# Reading a minibinder interface with OpuCA

The target is the carnitine transport ATP-binding protein OpuCA from Gammaproteobacteria, possibly just one domain of it.

Target sequence: MTHLVSDLMTPDPFAISAQNTLHDAHNLMKEKNVRHIPVINEHGGLVGMLTQKIMIAQVMNIMANYSASALERKEKQTKVVDIMATDFTSISPEQPLHEVAKFFVENRHGCMPVVDKDNNLVGILTSSDFVRLAAALLS

Starting minibinder sequence: DEEDEEDEDEEIEEAVFYFFIFLDRFGFGLDSIETLAELHDDVEDLYEDKKEDPNANPKVIKVYKYVLQSLQQKLIEKIKEESQ

Modelled complex:
């Protein structure tokens, strides 16, 4: 039996607007315990990704240019659209899992947004999802 | 100059201290081997990138290095805890 991306992905993932702030993104990561947040436009289309690495880099930049006491204020002034990754790779729900699995072997802690043919965000697939699949298969 | 180096070390230690406070405040994973390893790998990538940046502030590079060392120690300690 062939497993598709849609069989393993988290559907309807938490996402953030490109017009939200860095502060909003940090709160979402904390509150929902997520390390990667897809960024969508006003039409639900995928336009970017926020990663833990990006967030760390922004904190370091703010601290280097300002102070620790200014961090929260500067995070509220920083728009997601200005810091998000745009060079991400997306996948489709109809793709076989074996086609995308090698990405997660080569990219520890990887995350791939899942989009439909119109670029609407429909899911997210992570390395942890593959660990859960392996655990289910080996039981 | 030894006095200047000591002042720089204090600034670096302060920056690292606030960095870890920030991580804790926003829930960046200090509580499991998986989350510590992911954080370590991300900081390592940033450190290596910053070292190649000719415009990088040397103090920032040192902060990344110290944070990375601290994360390595935390990861070792967590592995020991869970192996018992």
């Amino acid at each position: 039996m062939t497993h598709l991306v849609s069989d393993l992905m988290t559907p309807d993932p938490f996402a953030i607007s490109a017009q939200n702030t860095l502060h909003d993104a940090h709160n979402l990561m904390k509150e929902k315990n997520v390390r990667h947040i897809p960024v969508i436009n006003e039409h639900g289309g995928l336009v970017g990704m926020l990663t833990q690495k990006i967030m760390i880099a922004q904190v370091m930049n703010i601290m280097a240019n300002y102070s620790a006491s200014a961090l929260e204020r500067k995070e509220k002034q920083t728009k997601v659209v200005d810091i998000m990754a745009t060079d991400f790779t997306s996948i489709s729900p109809e793709q076989p899992l074996h086609e995308v699995a090698k990405f997660f072997v080569e990219n520890r802690h990887g995350c791939m947004p899942v989009v439909d043919k119109d670029n609407n965000l429909v899911g997210i697939l992570t390395s942890s999802d593959f660990v859960r699949l392996a655990a289910a298969l080996l039981s | 100059d030894e006095e200047d180096e000591e002042d720089e070390d204090e600034e670096i230690e302060e920056a690292v201290f606030y960095f870890f406070i920030f991580l804790d405040r926003f829930g960046f994973g200090l509580d499991s081997i998986e989350t510590l390893a992911e954080l370590h790998d991300d900081v390592e990538d940033l450190y290596e990138d910053k070292k190649e940046d000719p415009n990088a502030n040397p103090k920032v590079i040192k902060v990344y290095k110290y944070v990375l060392q601290s994360l390595q120690q935390k990861l070792i300690e967590k592995i020991k805890e869970e192996s018992q």

Every structure and binding effect here is inferred by computation, and none has been measured.

## Step 1: R25->M, F26->E, L39->K, K50->R

Q: What follows from rearranging charges across the binder's first two helices?

A: Binding is predicted to weaken, so the starting design remains the current lead. E26 gains a salt bridge to target K30, and K39 hydrogen-bonds to target Q52. However, M25 loses the backbone hydrogen bond to target K30, while D41 and D42 lose their links to target R108 and Q52. Position 50 stays peripheral. The new polar contacts may not repay the cost of putting charges where hydrophobic side chains sat.

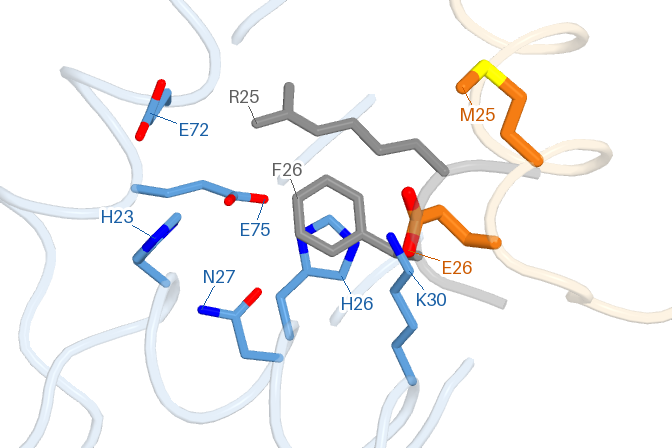
F26->E and R25->M near target H26 and K30, with old side chains gray, new ones orange and target residues blue. Throughout, dashed lines are the polar contacts of just the one model drawn; a bond that most other predictions lack is treated as absent in the text.

## Step 2: A15->V, F26->W, L39->I, L46->F

Q: How do larger or differently branched hydrophobic residues fare in these helices?

A: They are predicted to weaken binding and are dropped. V15 reaches target M63 and W26 adds target V59, but binder F22 loses target H26 and V59. I39 keeps its contact with target I56, which F46 gives up. The extra bulk seems to displace existing packing, though no single change can be blamed.

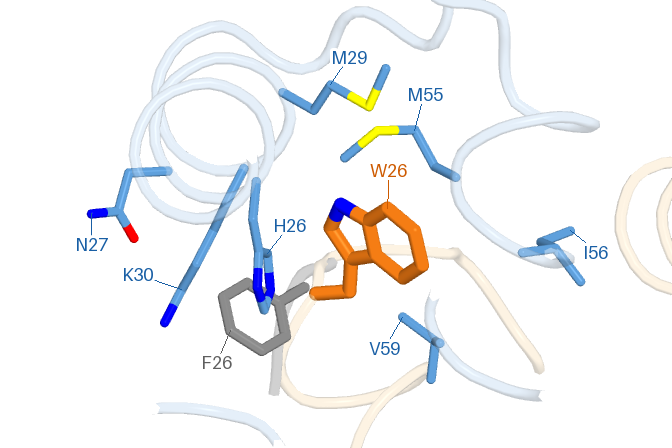
F26->W among target H26, M29 and V59.

## Step 3: F28->M, A37->N, D41->S, L46->I

Q: What if methionine enters the binder's first loop, alongside three changes in helix 2?

A: Predicted binding weakens, and the current lead stands. F28 lies against target H26, M29, Q52 and M55, of which methionine keeps only Q52. S41 cannot form the salt bridge to target R108. Since I46 preserves leucine's contacts and position 37 has no lasting partner, positions 28 and 41 are the likelier causes.

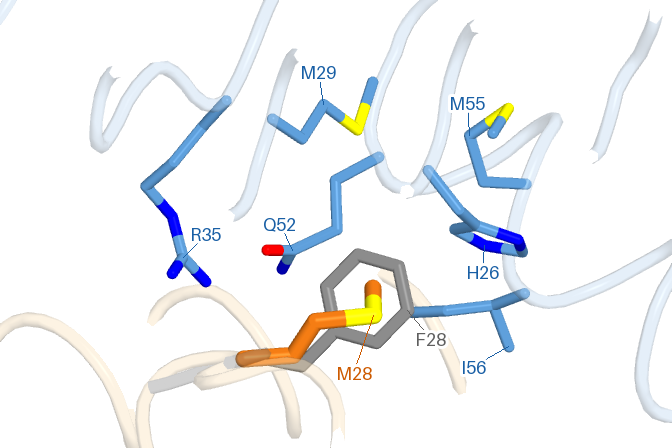
F28->M beside target H26, M29, Q52 and M55.

## Step 4: E38->L

Q: Does it matter if this helix 2 glutamate becomes hydrophobic?

A: Predicted binding is essentially unchanged, and leucine is not adopted. Both side chains rest against target H109, suggesting that this contact needs no charge. Elsewhere, gains at target A64 and N65 accompany lost packing at target M55 and I56.

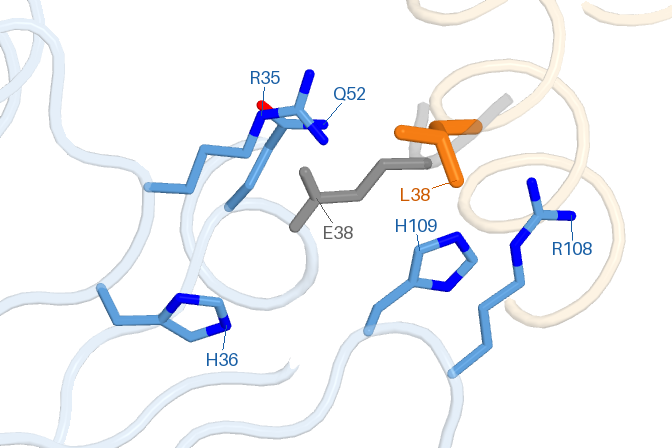
E38->L near target R35, R108 and H109.

## Step 5: R25->N

Q: What does a short, neutral amide do at this helix 1 position?

A: It makes little difference to predicted binding, so R25 stays. The backbone hydrogen bond to target K30 fades to a glancing contact, while binder N57 gains a hydrogen bond to target N65. Either the original bond contributes little or the gain offsets its loss.

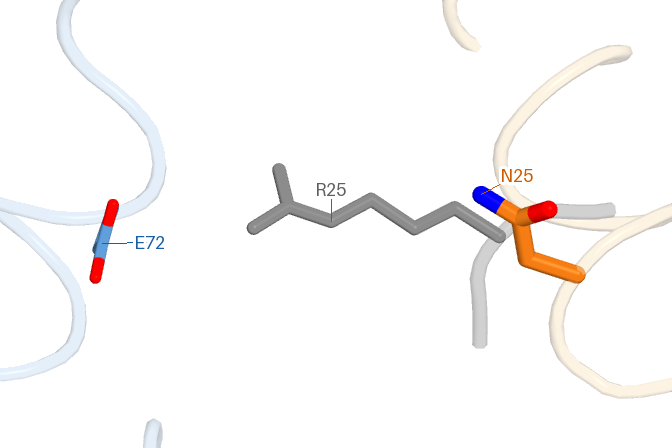
R25->N shown with target E72.

## Step 6: E34->D

Q: And if an acid in helix 2 is shortened by one carbon?

A: Binding is expected to stay about the same, and the change is left behind. E34 hydrogen-bonds to target S128, whereas the shorter aspartate finds no stable partner. That bond appears dispensable, as is common when water can satisfy the same groups.

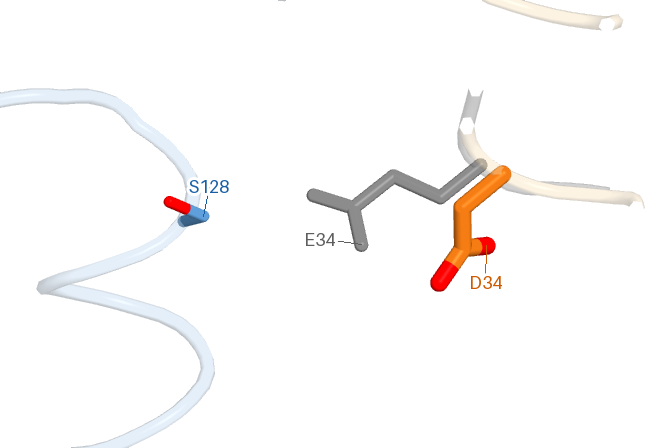
E34->D shown with target S128.

## Step 7: D42->S, L46->E

Q: Suppose helix 2 loses an acid and gains another one turn along. What then?

A: The pair is predicted to weaken binding greatly and is discarded. In the current lead, D42 hydrogen-bonds to target Q52, and L46 nestles against target K53, I56 and A57. The variant cannot be placed reliably, so its contacts are unknown. A charge on that largely nonpolar surface is a plausible cause, as is losing D42.

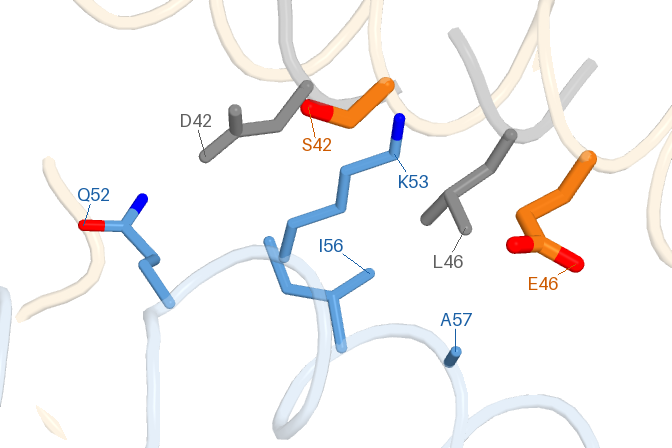
L46->E and D42->S near target Q52, K53, I56 and A57.

## Step 8: F22->E, E34->R

Q: What happens when a helix 1 ring becomes an acid and a helix 2 charge is reversed?

A: Modelled binding hardly moves, and neither change is kept. F22 touches target H26, V59 and L71, while E22 lies against target M63 and L71. R34 sits near target R35, a like charge. New packing by binder Y18 and V67 on target M63 and M60 may compensate, and the ring at 22 appears replaceable.

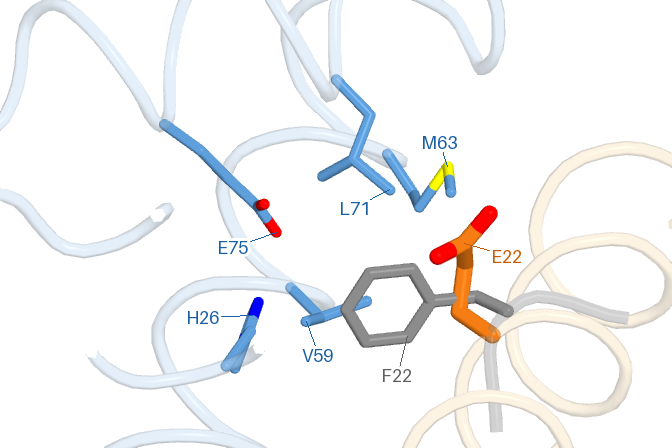
F22->E among target H26, V59, M63 and L71.

## Step 9: F28->L

Q: How does leucine compare with phenylalanine in the binder's loop?

A: The two are predicted to bind about equally, and F28 remains. Leucine only grazes target R35 and Q52, giving up the ring's broad packing. The contacts do not explain this tolerance, which cautions against blaming step 3 on lost packing at 28 alone.

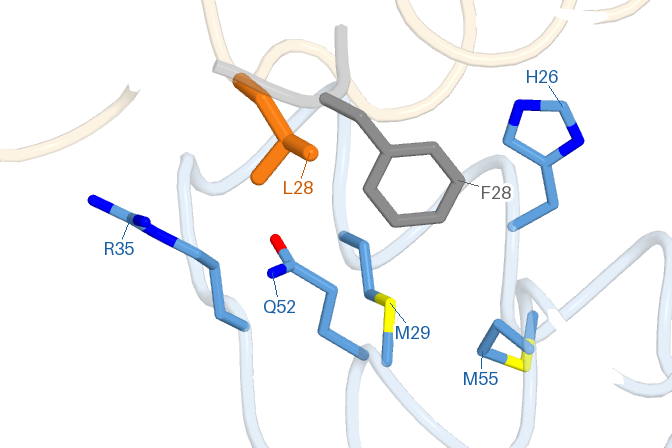
F28->L beside target M29, R35, Q52 and M55.

## Step 10: Y18->F, F28->M, L39->N, D45->Q

Q: What comes of removing a helix 1 hydroxyl, returning to methionine in the loop and adding amides to helix 2?

A: Weaker binding is predicted, so the current lead is retained. F18 still meets target A68, and M28 keeps part of the loop's packing. N39 trades contact with target I56 for hydrogen bonds to target R35 and Q52, while Q45 loses the salt bridge to target K53. The added hydrogen bonds apparently fail to cover the losses.

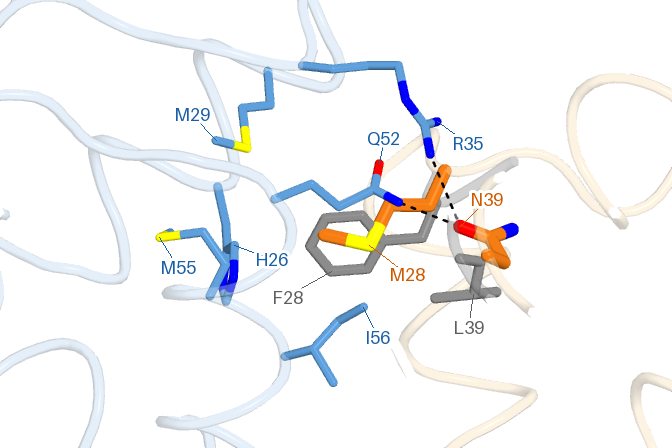
F28->M and L39->N near target R35, Q52, M55 and I56.

## Step 11: V60->L

Q: What does one more carbon do at this position in helix 3?

A: It is predicted to strengthen binding, and this design becomes the current lead. Valine touches target A64, but leucine spans both A64 and target M60. Binder V67 also settles against that methionine. This lone change earns the credit, probably because its longer reach covers more nonpolar surface.

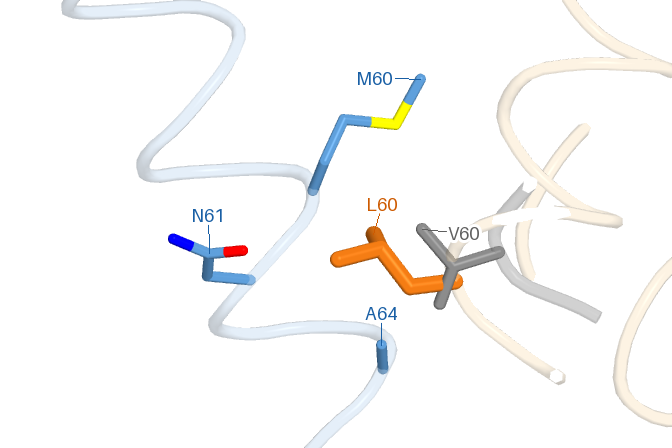
V60->L facing target M60, N61 and A64.

## Step 12: R25->Q, V43->D

Q: With L60 in place, how do glutamine in helix 1 and aspartate in helix 2 fare?

A: Predicted binding falls sharply, and both are rejected. In the current lead, R25 only brushes target K30, while V43 rests on target I56. No dependable bound arrangement emerges for the variant. Since an amide at 25 is tolerated in step 5, suspicion falls on D43, which would put a charge against a hydrocarbon side chain.

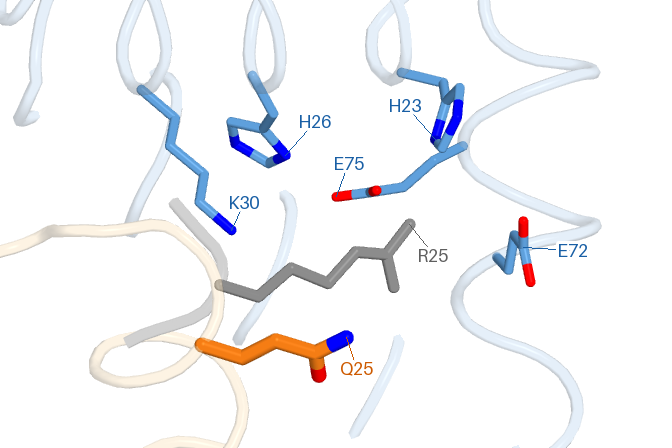
R25->Q near target H26, K30 and E72.

## Step 13: A15->L, G27->N

Q: What if two small residues, in helix 1 and the following loop, grow larger?

A: Together they are predicted to strengthen binding, and both join the current lead. Alanine scarcely reaches target M63, whereas leucine packs against it. Binder N27 hydrogen-bonds to target N33, where glycine merely skimmed target K30. Either change could supply the gain, since neither is tested alone.

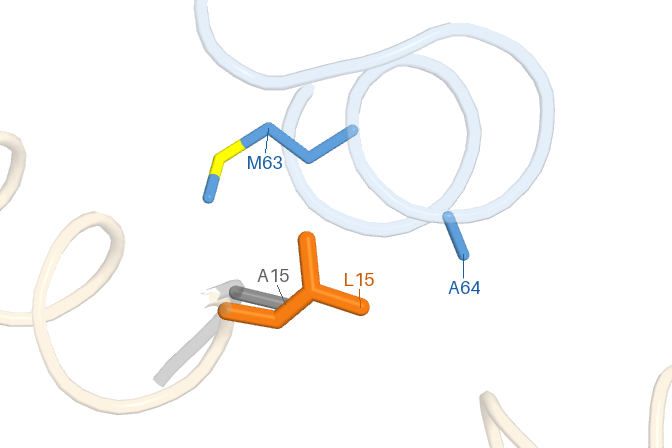
A15->L beside target M63 and A64.

## Step 14: F19->Y, F28->M, E38->Q, D41->E

Q: How do four chemically modest changes across helix 1, the loop and helix 2 add up?

A: They are predicted to weaken binding severely, and none survives. Y19 loses target I56, as does binder V43, and M28 loses target M29 and M55. Q38 exchanges a salt bridge to target R35 for a hydrogen bond to target H109, which position 41 no longer contacts. The tyrosine hydroxyl may suit its nonpolar surroundings poorly, but the cause is not isolated.

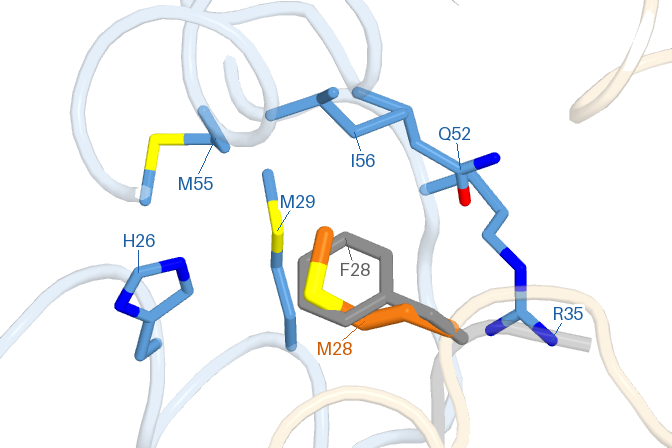
F28->M among target H26, M29, Q52 and M55.

## Step 15: F19->E, F28->I, L39->G, L46->K

Q: What if four hydrophobic binder residues become an acid, an isoleucine, a glycine and a base?

A: Much weaker binding is predicted, leaving the current lead intact. E19 loses phenylalanine's packing on target I56, V59, M60 and M63, and I28 also disengages. G39 and K46 both let go of target I56, and the binder shifts position. This suggests that these hydrophobic residues collectively seat it.

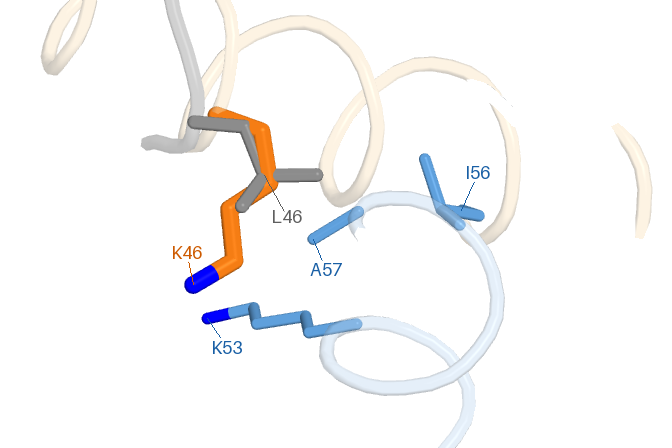
L46->K beside target K53, I56 and A57.

## Step 16: Y18->A, F22->T, R25->D, E38->S

Q: What results from shrinking four side chains in helices 1 and 2, reversing one charge along the way?

A: Binding is predicted to strengthen, and all four enter the current lead. D25 forms a salt bridge with target K30 and a hydrogen bond with target H26. A18 and T22 meet target M63, while S38 hydrogen-bonds to target Q52 in place of contacts with target R35 and H109.

Binder F26 now reaches target M29, M55 and V59, perhaps using room freed at 22. An acid also complements target K30 better than arginine should, although the individual contributions cannot be separated.

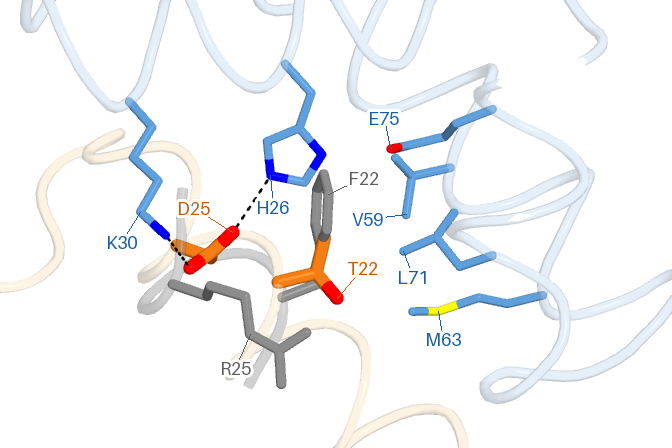
F22->T and R25->D near target H26, K30, V59 and M63.

## Step 17: F19->R, D42->N, V43->L, L60->R

Q: How do arginines in helices 1 and 3 combine with subtler changes in helix 2?

A: A large loss of binding is predicted, and the set is discarded. F19 and L60 both lie against target M60, V43 touches target I56, and D42 hydrogen-bonds to target Q52. The variant has no trustworthy placement, so its contacts cannot be read. Charges facing the hydrophobic patch are a likely problem.

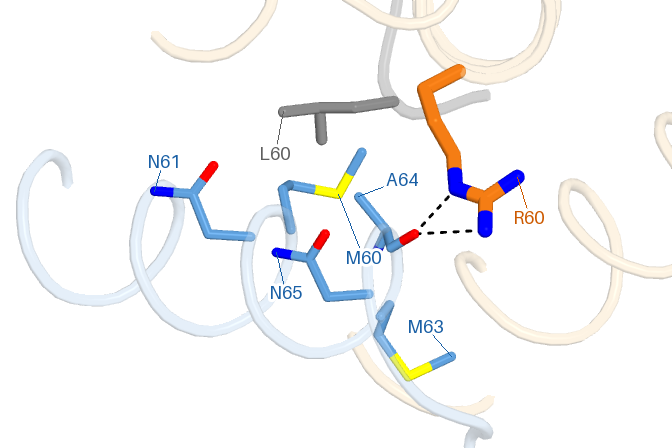
L60->R near target M60, N61 and A64.

## What this target wants from a binder

The best design comes from step 16 and is predicted to bind far more strongly than the start. It carries A15->L, Y18->A, F22->T, R25->D, G27->N, E38->S and V60->L.

Final sequence: DEEDEEDEDEEIEELVFAFFITLDDFNFGLDSIETLASLHDDVEDLYEDKKEDPNANPKLIKVYKYVLQSLQQKLIEKIKEESQ

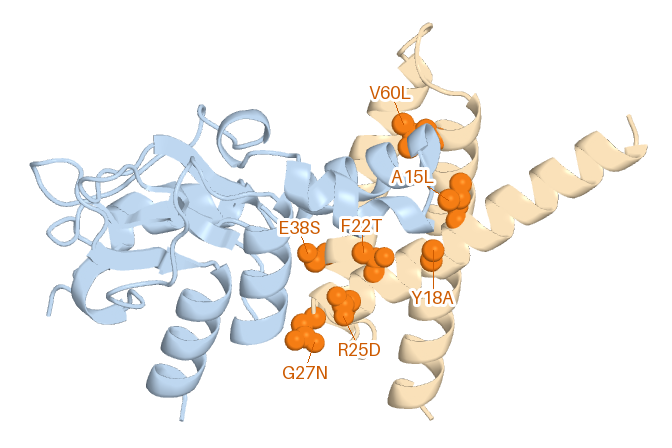
The final complex, with the target pale blue, the binder pale orange and side chains that differ from the start as orange spheres.

The predictions favor hydrophobic cover for the target helix bearing I56, V59, M60, M63 and A64. Binder F19, V43 and L46 gather around target I56, while binder L60, V63, Y64 and V67 meet target M60. Binder L15 and the small A18 and T22 cover target M63, and binder F26 and F28 cover target M29 and M55. Only leucine at 60 has a predicted benefit shown in isolation.

Around this patch, the favored design pairs binder acids D25, D41 and D45 with target K30, R108 and K53, respectively. Short polar residues supply hydrogen bonds: binder S38 and D42 to target Q52, and binder N27 to the backbone of target K30. Binder positions 22, 34 and 38 tolerate varied chemistry.

The predictions argue against charges at binder positions 19, 43, 46 and 60, against replacing L39 or D42, and against adding bulk indiscriminately, though each warning rests on combined changes. They favor well-fitted nonpolar side chains at the center, with complementary charges kept to the rim.